Substitutions in an antibody Fv against a Streptomyces carrier domain-containing protein

The starting design was an antibody Fv that the model could not place reliably on its target, a carrier domain-containing protein from Streptomyces. All structures and changes in binding described here were predicted, and none was measured.

Target sequence, possibly a single domain of the protein: MNEQESVAREMTAIWCEVLDLGADEMDPDESLFEVGGTSLQAVKLMTRIQEAFGVELELTVVFAEGSVARLTELVEADLLAELDALEPAEVERLLREEAQNG

Starting design: VH: QVQLVQSGAEVKKPGASVKVSCKASGYTSAAQRINWVRQAPGQGLEWMGWILPVYDKANYAQKVQGRVTMTADTSTSTAYMDLRSLRSDDTAVYYCARPMPGRRKSSRFAMDVWGQGTTVTVSS VL: DIVMTQTPLSLSVTPGQPASISCKSSQSLVDSNGDTYLYWYLQKPGQPPQLLIYEVSNRASGVPDRFSGSGSGTDFTLKISRVEAEDVGIYYCMQFLNRLSTFGQGTKVEIK

This is the structural model for those sequences.
């Protein structure tokens, strides 16, 4: 996978744009709730994630649990679940590799 | 808004290969699936498969399994469909199409943006 | 493979009159979550296909409300309440259950 096109890099860009942050101003493990984000920002994140990845997440998950790292995991799991030849162990391995390369 | 622009028409002989490109313009993501659908002259639509560009992985229709390879170059936002061992019944217009985003997986299998089509003619 | 069967294969309609197209699948298109993987497309002369209806009954953006979809399980119907000249083309139903897709044969709609 090309680093430029990784789900994690795209998610980071979306997050920083919605919250008006520089990349060095965000912690990938802090949720929107933990950083004092608003429900409007959660809706914006949902919308941007749907546009970028074709994946729609529950608003409560985005707001309460949604950090860059967590949202990346959810999106990747959804994207990989549709691939015909992957075993569950292979899906988990690809997700671990994506997280370590982030 | 997204547009899908495909490569130009091809004329091939039986046994050859063809590679059709599909370039996305506008805001796009490597995580959006690209479907390939073909239509032989005077015939209906036939789904060939889809690719998920971010992982360069594809699902193929059984009829073309083994003869088709779908790939993507994420740096250029371009998907490719390579069909090998061409036969006269591969003569068709080949379309690429993007799925509709949505909350349910079933919404995401709808194809709402289509390329203009690429005519491939296979004749001896 | 799931076979999709459309009837009729051709339909000639007086402008302003209703039209109805049937689509039957060889097996249920409902998954374990209750979602139904049935879609309708229109291909106007000389154009790529365009999405009309997704998930049985939902109109795609910009599709007039004279188009409606219905059905369940294996039996589905597309209706046009008042056919207009711009509705001419070939209508296809499509299924996408289990990550594999098939189209019906198409129904050509013409104005007489």
């Amino acid at each position: 996978m090309n680093e430029q096109e990784s789900v994690a890099r795209e998610m980071t860009a979306i997050w920083c744009e919605v919250l008006d942050l520089g990349a060095d101003e965000m912690d990938p493990d802090e949720s929107l709730f933990e950083v004092g984000g608003t429900s409007l920002q959660a809706v914006k994140l949902m919308t941007r994630i749907q546009e970028a990845f074709g994946v729609e997440l529950e608003l409560t998950v985005v707001f309460a649990e949604g950090s860059v790292a967590r949202l990346t995991e959810l999106v990747e799991a959804d994207l990989l679940a549709e691939l015909d030849a992957l075993e569950p162990a292979e899906v988990e391995r690809l997700l671990r590799e994506e997280a370590q390369n982030g | 808004q997204v547009q899908l622009v495909q490569s130009g028409a091809e004329v091939k002989k039986p046994g050859a290969s063809v590679k059709v490109s599909c370039k996305a313009s506008g805001y796009t993501s490597a995580a959006q699936r690209i479907n390939w659908v073909r239509q032989a002259p005077g015939q209906g639509l036939e789904w060939m498969g889809w690719i998920l560009p971010v992982y360069d992985k594809a699902n193929y229709a059984q009829k073309v399994q083994g003869r088709v390879t779908m790939t993507a170059d994420t740096s250029t936002s371009t998907a490719y469909m390579d069909l090998r061992s061409l036969r006269s019944d591969d003569t068709a217009v080949y379309y690429c199409a993007r799925p509709m985003p949505g909350r349910r997986k079933s919404s995401r299998f709808a194809m709402d943006v289509w390329g203009q089509g690429t005519t491939v003619t296979v004749s001896s | 493979d799931i076979v999709m069967t459309q009837t009729p294969l051709s339909l000639s309609v007086t402008p302003g009159q209703p039209a109805s197209i049937s689509c039957k699948s060889s097996q249920s298109l409902v998954d374990s979550n209750g979602d139904t993987y049935l879609y309708w497309y229109l291909q106007k002369p000389g154009q790529p296909p365009q999405l009309l209806i997704y998930e049985v009954s939902n109109r795609a953006s910009g599709v007039p409300d004279r188009f409606s979809g219905s059905g369940s399980g294996t039996d589905f119907t597309l209706k046009i309440s008042r056919v207009e000249a711009e509705d001419v083309g070939i209508y296809y139903c499509m299924q996408f259950l289990n990550r594999l897709s098939t189209f019906g044969q198409g129904t050509k709609v013409e104005i007489k």

The prefixes H: and L: mark the binder's heavy and light chains, and residues without a prefix belong to the target. Numbering runs sequentially along each chain and follows no antibody scheme.

The first candidate combined H:K105I in CDR-H3 with L:S101G in CDR-L3 and was computed to be strongly favorable. The Fv now took up a defined position, with H:I105 against A81, E82 and P88, while L:G101 made no lasting contact. A branched hydrocarbon may have suited this helix end better than a long, flexible lysine, although the glycine could have helped indirectly. Both substitutions were carried forward.

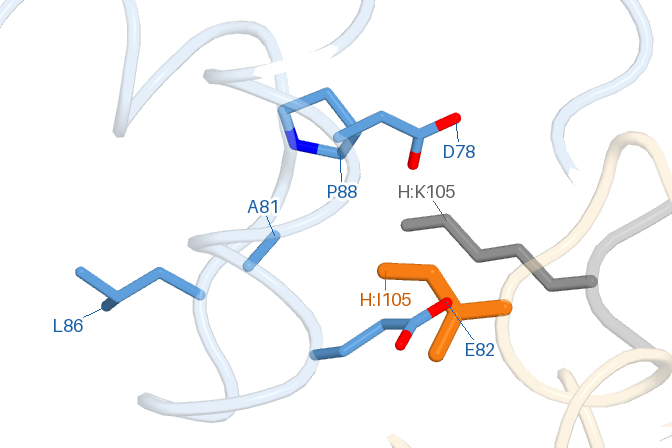
H:K105I near D78, A81, E82, L86 and P88, with the old side chain in gray, the new one in orange and target residues in blue. Each close-up shows one of several predicted models, with close polar atoms joined by dashes; only those that persist from model to model count as bonds in the text.

Next came H:L52N in CDR-H2 and H:G102L in CDR-H3, which were expected to reduce affinity sharply and were dropped. In the best design so far, H:L52 lay against L83, and the backbone of H:G102 hydrogen-bonded to the backbones of G54 and E56. The candidate had no dependable placement. Asparagine is a poor partner for leucine, and a side chain at H:102 may have obstructed the close approach of the backbones.

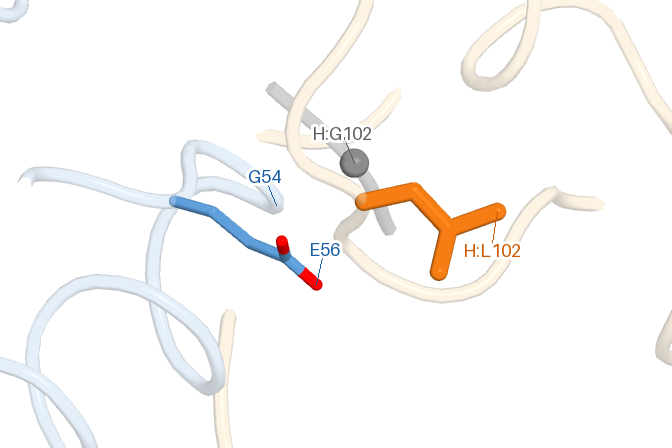
H:G102L laid onto the earlier design's pose, beside target G54 and E56.

With H:S29R in CDR-H1 and H:P53D and H:Y55E in CDR-H2, the Fv was far less likely to bind, by the model, and the set was discarded. H:S29 had hydrogen-bonded to E10 and the A52 backbone, H:Y55 had covered L79, L80 and L83, and H:P53 had no regular partner. Afterwards the pose was uncertain. Putting a carboxylate against those leucines was a plausible cause, as was crowding by the arginine.

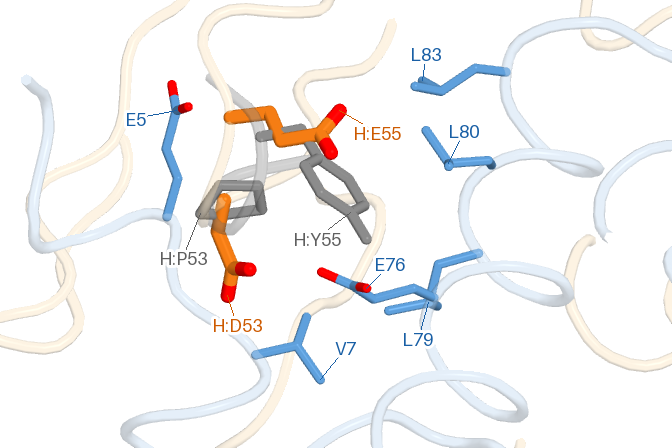
H:Y55E and H:P53D overlaid on the earlier pose, with target E5, V7, E76, L79, L80 and L83.

The combination of H:D56G, H:P101I and H:F109N was computed to be highly unfavorable and was not kept. In CDR-H3, H:P101 had rested on Q50 and G54, and H:F109 had grazed E82, whereas H:D56 in CDR-H2 had no stable contact. No clear binding mode remained. Proline restricts the backbone, so its loss may have unsettled the neighboring H:G102, but its role was not isolated.

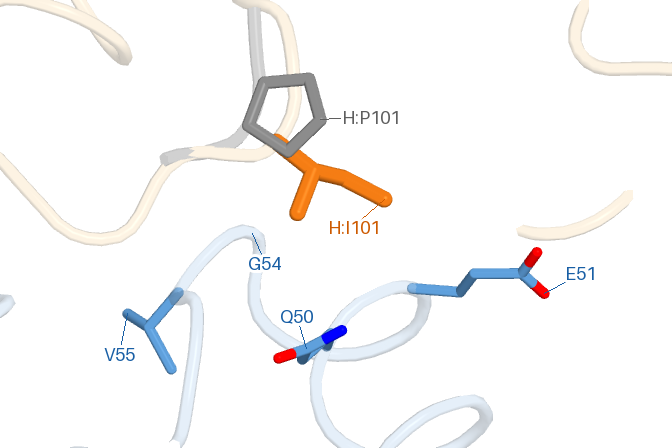
H:P101I with target Q50, E51, G54 and V55.

A candidate carrying H:V54L, H:A58T and H:I105P was expected to reduce affinity greatly and was set aside. In CDR-H2, H:V54 had only brushed S6, V7 and L79, and H:A58 had no persistent contact. The new complex could not be modelled with confidence. Proline at H:105 was a reasonable suspect, since it removed the isoleucine from A81, E82 and P88 and also constrained the loop.

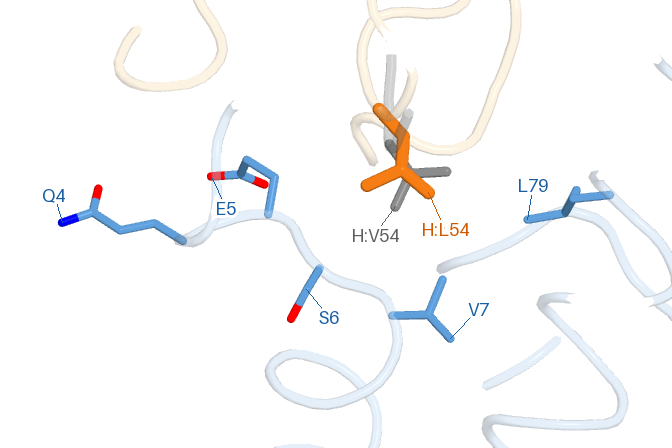
H:V54L among target Q4, E5, S6, V7 and L79.

Together, H:L52F, H:D56N and H:I105V were computed to be favorable. Where leucine had met only L83, H:F52 reached L79, E82 and L83. H:V105 kept A81 and E82 but lost P88, and H:56 still had no steady partner. Elsewhere, H:R33 gained packing against E82 and H:R108 against G54, and H:Y55 formed a hydrogen bond to the L80 backbone. Broader coverage of the helix by the phenyl ring was a likely explanation, though it was not tested alone. All three substitutions entered the best design so far.

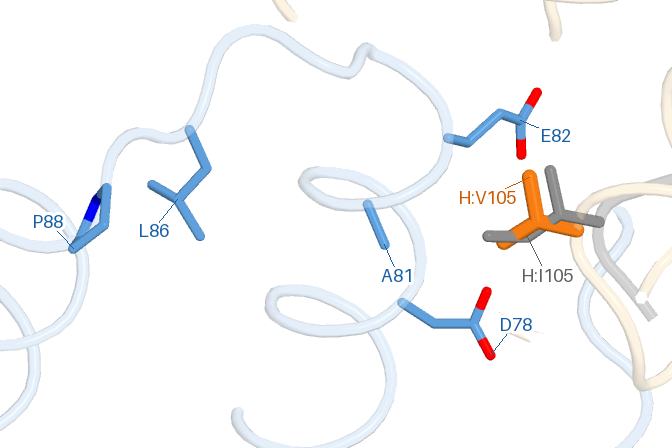
H:I105V with target D78, A81, E82, L86 and P88.

On that background, H:R33K in CDR-H1 and H:V105N made binding much less likely, by the model, and neither was retained. Lysine preserved the salt bridge to E82 but not arginine's packing. H:N105 stayed against E82 and exchanged packing on A81 for a hydrogen bond to its backbone. L:N33 gained a hydrogen bond to E87, while the H:R108 salt bridge to D78 and the H:Y55 bond to L80 disappeared. The new polar contacts apparently did not repay these losses, perhaps because polar groups must shed water to form them.

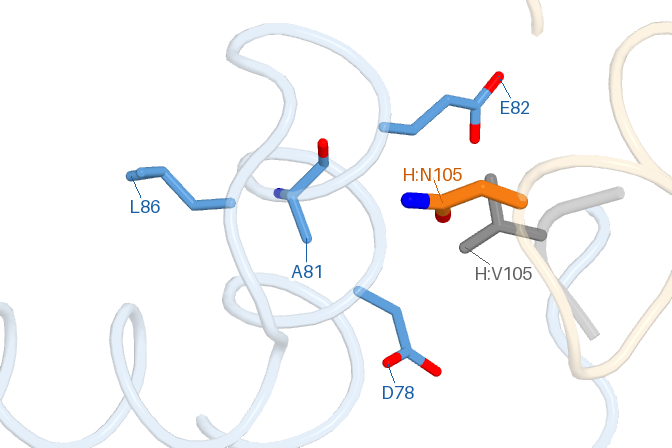
H:V105N beside target D78, A81, E82 and L86.

The set H:A31N, H:F52S and H:R103T was expected to reduce affinity by a wide margin and was rejected. H:A31 in CDR-H1 had touched F53, H:F52 had spanned L79, E82 and L83, and H:R103 in CDR-H3 had formed a salt bridge with E58. The Fv no longer had a settled position. Losing either the aromatic surface or the complementary charge could have contributed.

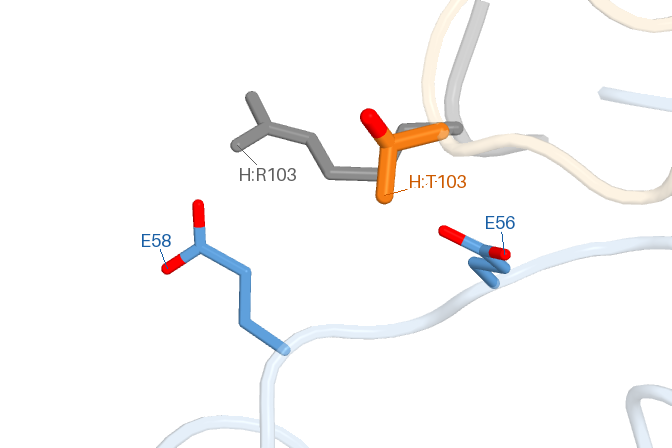
H:R103T superimposed on the earlier pose, next to target E56 and E58.

Within CDR-H3, H:R98N, H:R103K and H:R108M were computed to be strongly unfavorable and went no further. H:R108 had lain against G54 and formed salt bridges with D78 and E82, which neutral methionine cannot do. Lysine retained the charge that H:R103 had offered E58, and H:R98 had no consistent target contact. With no reliable pose to inspect, the lost charge at H:108 was only the most evident explanation.

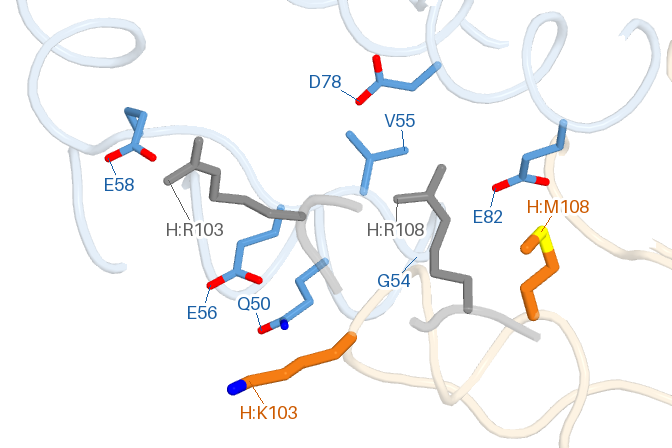
H:R108M and H:R103K with target Q50, G54, V55, E56, E58, D78 and E82.

Pairing H:T28V in CDR-H1 with H:P101G left the Fv far less likely to bind, by the model, so the pair was dropped. H:V28 picked up a marginal contact with E10, while H:G101 only skimmed Q50 and G54, where proline had sat closely. H:R103 switched its salt bridge from E58 to E56, and H:R108 gained contact with V55 and a hydrogen bond to the G54 backbone. This suggested a rearranged, perhaps looser loop. As in the isoleucine candidate, the shape and rigidity of proline may have been missed.

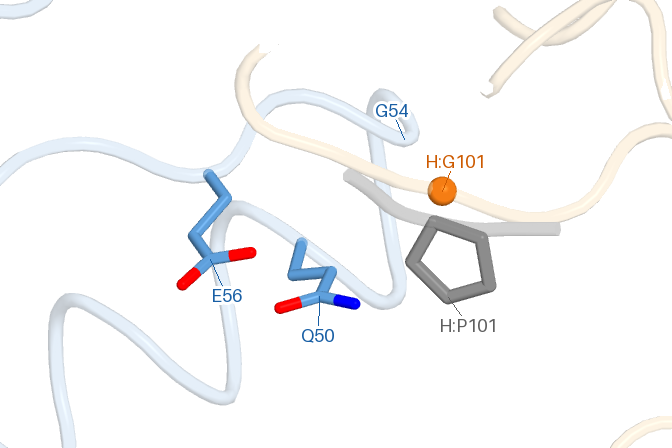
H:P101G near target Q50, G54 and E56.

The next candidate, H:G102R with L:R99H, was expected to reduce affinity substantially and was not adopted. In CDR-L3, L:R99 had leaned on E82 and hydrogen-bonded to the backbones of A81 and E82, which the shorter histidine might not reach. Arginine at H:102, like leucine before it, may have hindered backbone pairing with G54 and E56. The predicted placement was too uncertain to separate these possibilities.

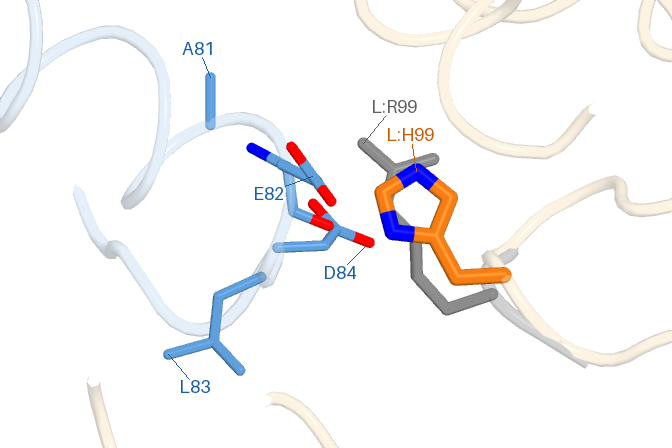
L:R99H placed on the earlier pose, with target A81, E82, L83 and D84.

Introducing H:A31G, H:V54L and H:V105I was expected to enhance affinity, and this became the best design so far. H:L54 settled against E5 and S6, whereas valine had only grazed V7. H:G31 traded alanine's packing on F53 for light contact with A52, F53 and L79, and H:I105 kept A81 and E82. H:R33 and H:F52 stopped packing against E82, and H:Y55 lost its hydrogen bond to L80. The longer reach of leucine may have helped, but these mixed changes did not fully explain the gain. H:V54L had also appeared in a discarded candidate, showing how little a group's result can say about one member.

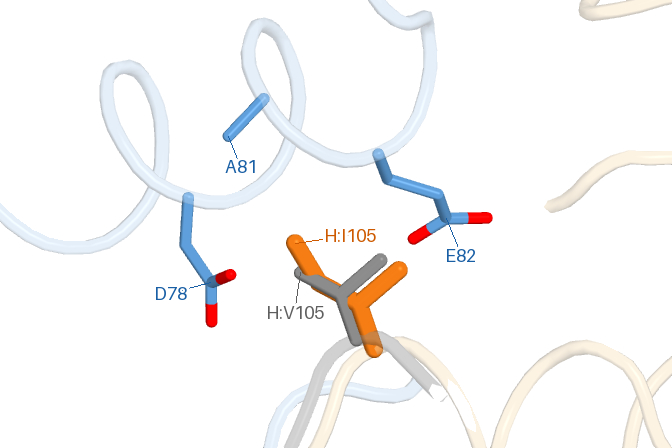
H:V105I beside target D78, A81 and E82.

Applied to that design, H:Y55E, H:I105F and H:R108V were computed to be very unfavorable and were discarded. They removed the tyrosine from L79, L80 and L83, put a bulkier group at A81 and E82, and eliminated the H:R108 salt bridges to D78 and E82. No convincing pose emerged. The shift toward negative charge probably suited this acidic surface poorly.

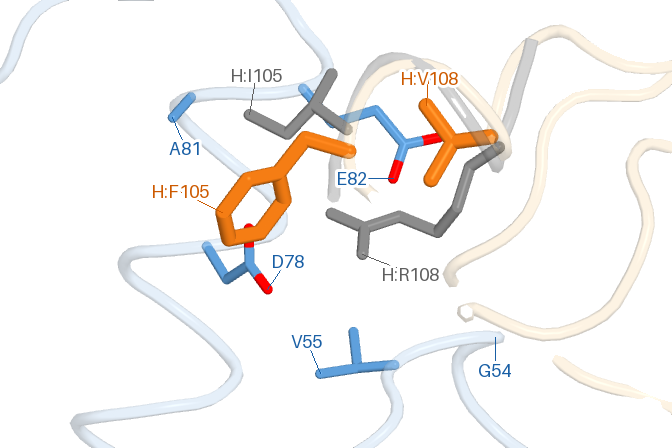
H:I105F and H:R108V overlaid on the earlier pose, with target G54, V55, D78, A81 and E82.

A candidate with H:R33N, H:F52W and H:R98K was much less likely to bind, by the model, and was not kept. H:N33 lost the salt bridge to E82, and H:98 still made no stable contact. Tryptophan retained L79 and L83 and added E82 and L86. Nearby, H:W50 moved from L83 to L86 and E87, H:Y55 gained E3, H:L54 left E5, and H:Q32 lost its hydrogen bond to the E51 backbone. The larger ring may have displaced its neighbors, though the missing salt bridge could equally have mattered.

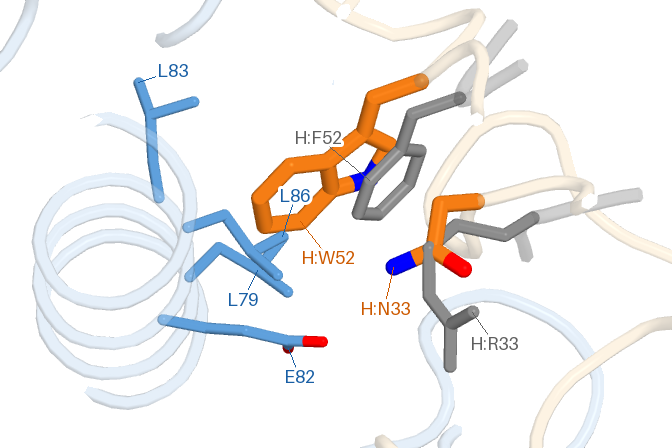
H:F52W and H:R33N with target L79, E82, L83 and L86.

The substitutions H:F52Y and H:F109L were computed to be markedly unfavorable and were left out. H:Y52 lay against E82 and hydrogen-bonded to it, giving up L79 and L83. H:L109 lost phenylalanine's packing on E82 and scarcely reached L86. H:W50 again shifted from L83 to L86, H:R33 gained L86, H:Y55 gained E3, and H:L54 lost E5 and S6. As with tryptophan, a group larger and more polar than phenylalanine may have pulled CDR-H2 out of position.

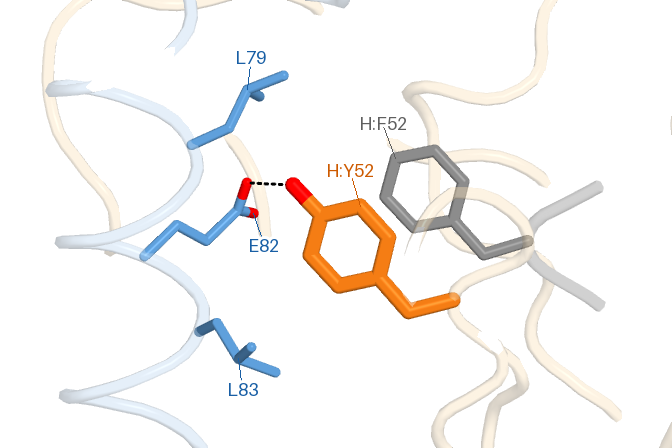
H:F52Y near target L79, E82 and L83.

Combining H:S29L, H:G102L and H:I105V was expected to reduce affinity severely, and the candidate was dropped. Its position on the target was unresolved. Leucine lacked the hydroxyl that H:S29 could offer the A52 backbone, and H:102 again carried a side chain where glycine had paired with G54 and E56. Valine at H:105 had already been accommodated against A81 and E82, making the leucines the likelier causes.

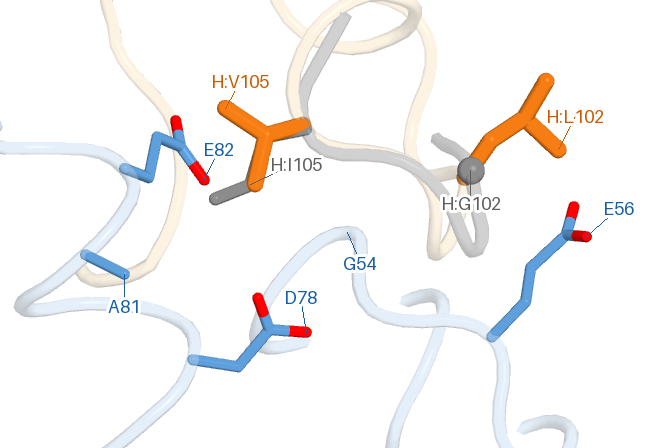
H:I105V and H:G102L laid onto the earlier pose, with target G54, E56, D78, A81 and E82.

The best design overall carried H:A31G, H:L52F, H:V54L, H:D56N, H:K105I and L:S101G. By the model, it was far more likely to bind than the starting design, and its interface was predicted with confidence.

Final design: VH: QVQLVQSGAEVKKPGASVKVSCKASGYTSAGQRINWVRQAPGQGLEWMGWIFPLYNKANYAQKVQGRVTMTADTSTSTAYMDLRSLRSDDTAVYYCARPMPGRRISSRFAMDVWGQGTTVTVSS VL: DIVMTQTPLSLSVTPGQPASISCKSSQSLVDSNGDTYLYWYLQKPGQPPQLLIYEVSNRASGVPDRFSGSGSGTDFTLKISRVEAEDVGIYYCMQFLNRLGTFGQGTKVEIK

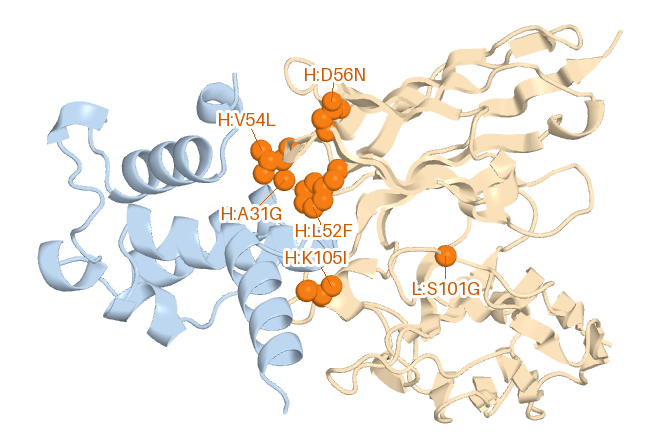
The whole final complex, with the target in pale blue, the binder in pale orange and side chains that differ from the start as orange spheres.

The predictions favored a binder that covered the target's L79, L80 and L83 with aromatic side chains, here H:W50, H:F52 and H:Y55. Around that patch they favored positive charge, with H:R33 at E82, H:R108 at D78 and E82, H:R103 near E58, and L:R99 at the backbones of A81 and E82. The target loop around G54 and E56 was best met by proline at H:101 and glycine at H:102. Isoleucine or valine suited H:105, against A81 and E82. At the edge, the favored design had a small hydrogen-bond donor at H:29 and leucine at H:54.

The predictions disfavored candidates that put bulk at H:102, acid at H:55, or asparagine or proline at H:105, as well as those that replaced the contacting arginines. At H:52, phenylalanine was preferred to small polar residues and to tyrosine or tryptophan, even when those rings made new contacts. Because every candidate changed several residues, these preferences remain inferences from combinations.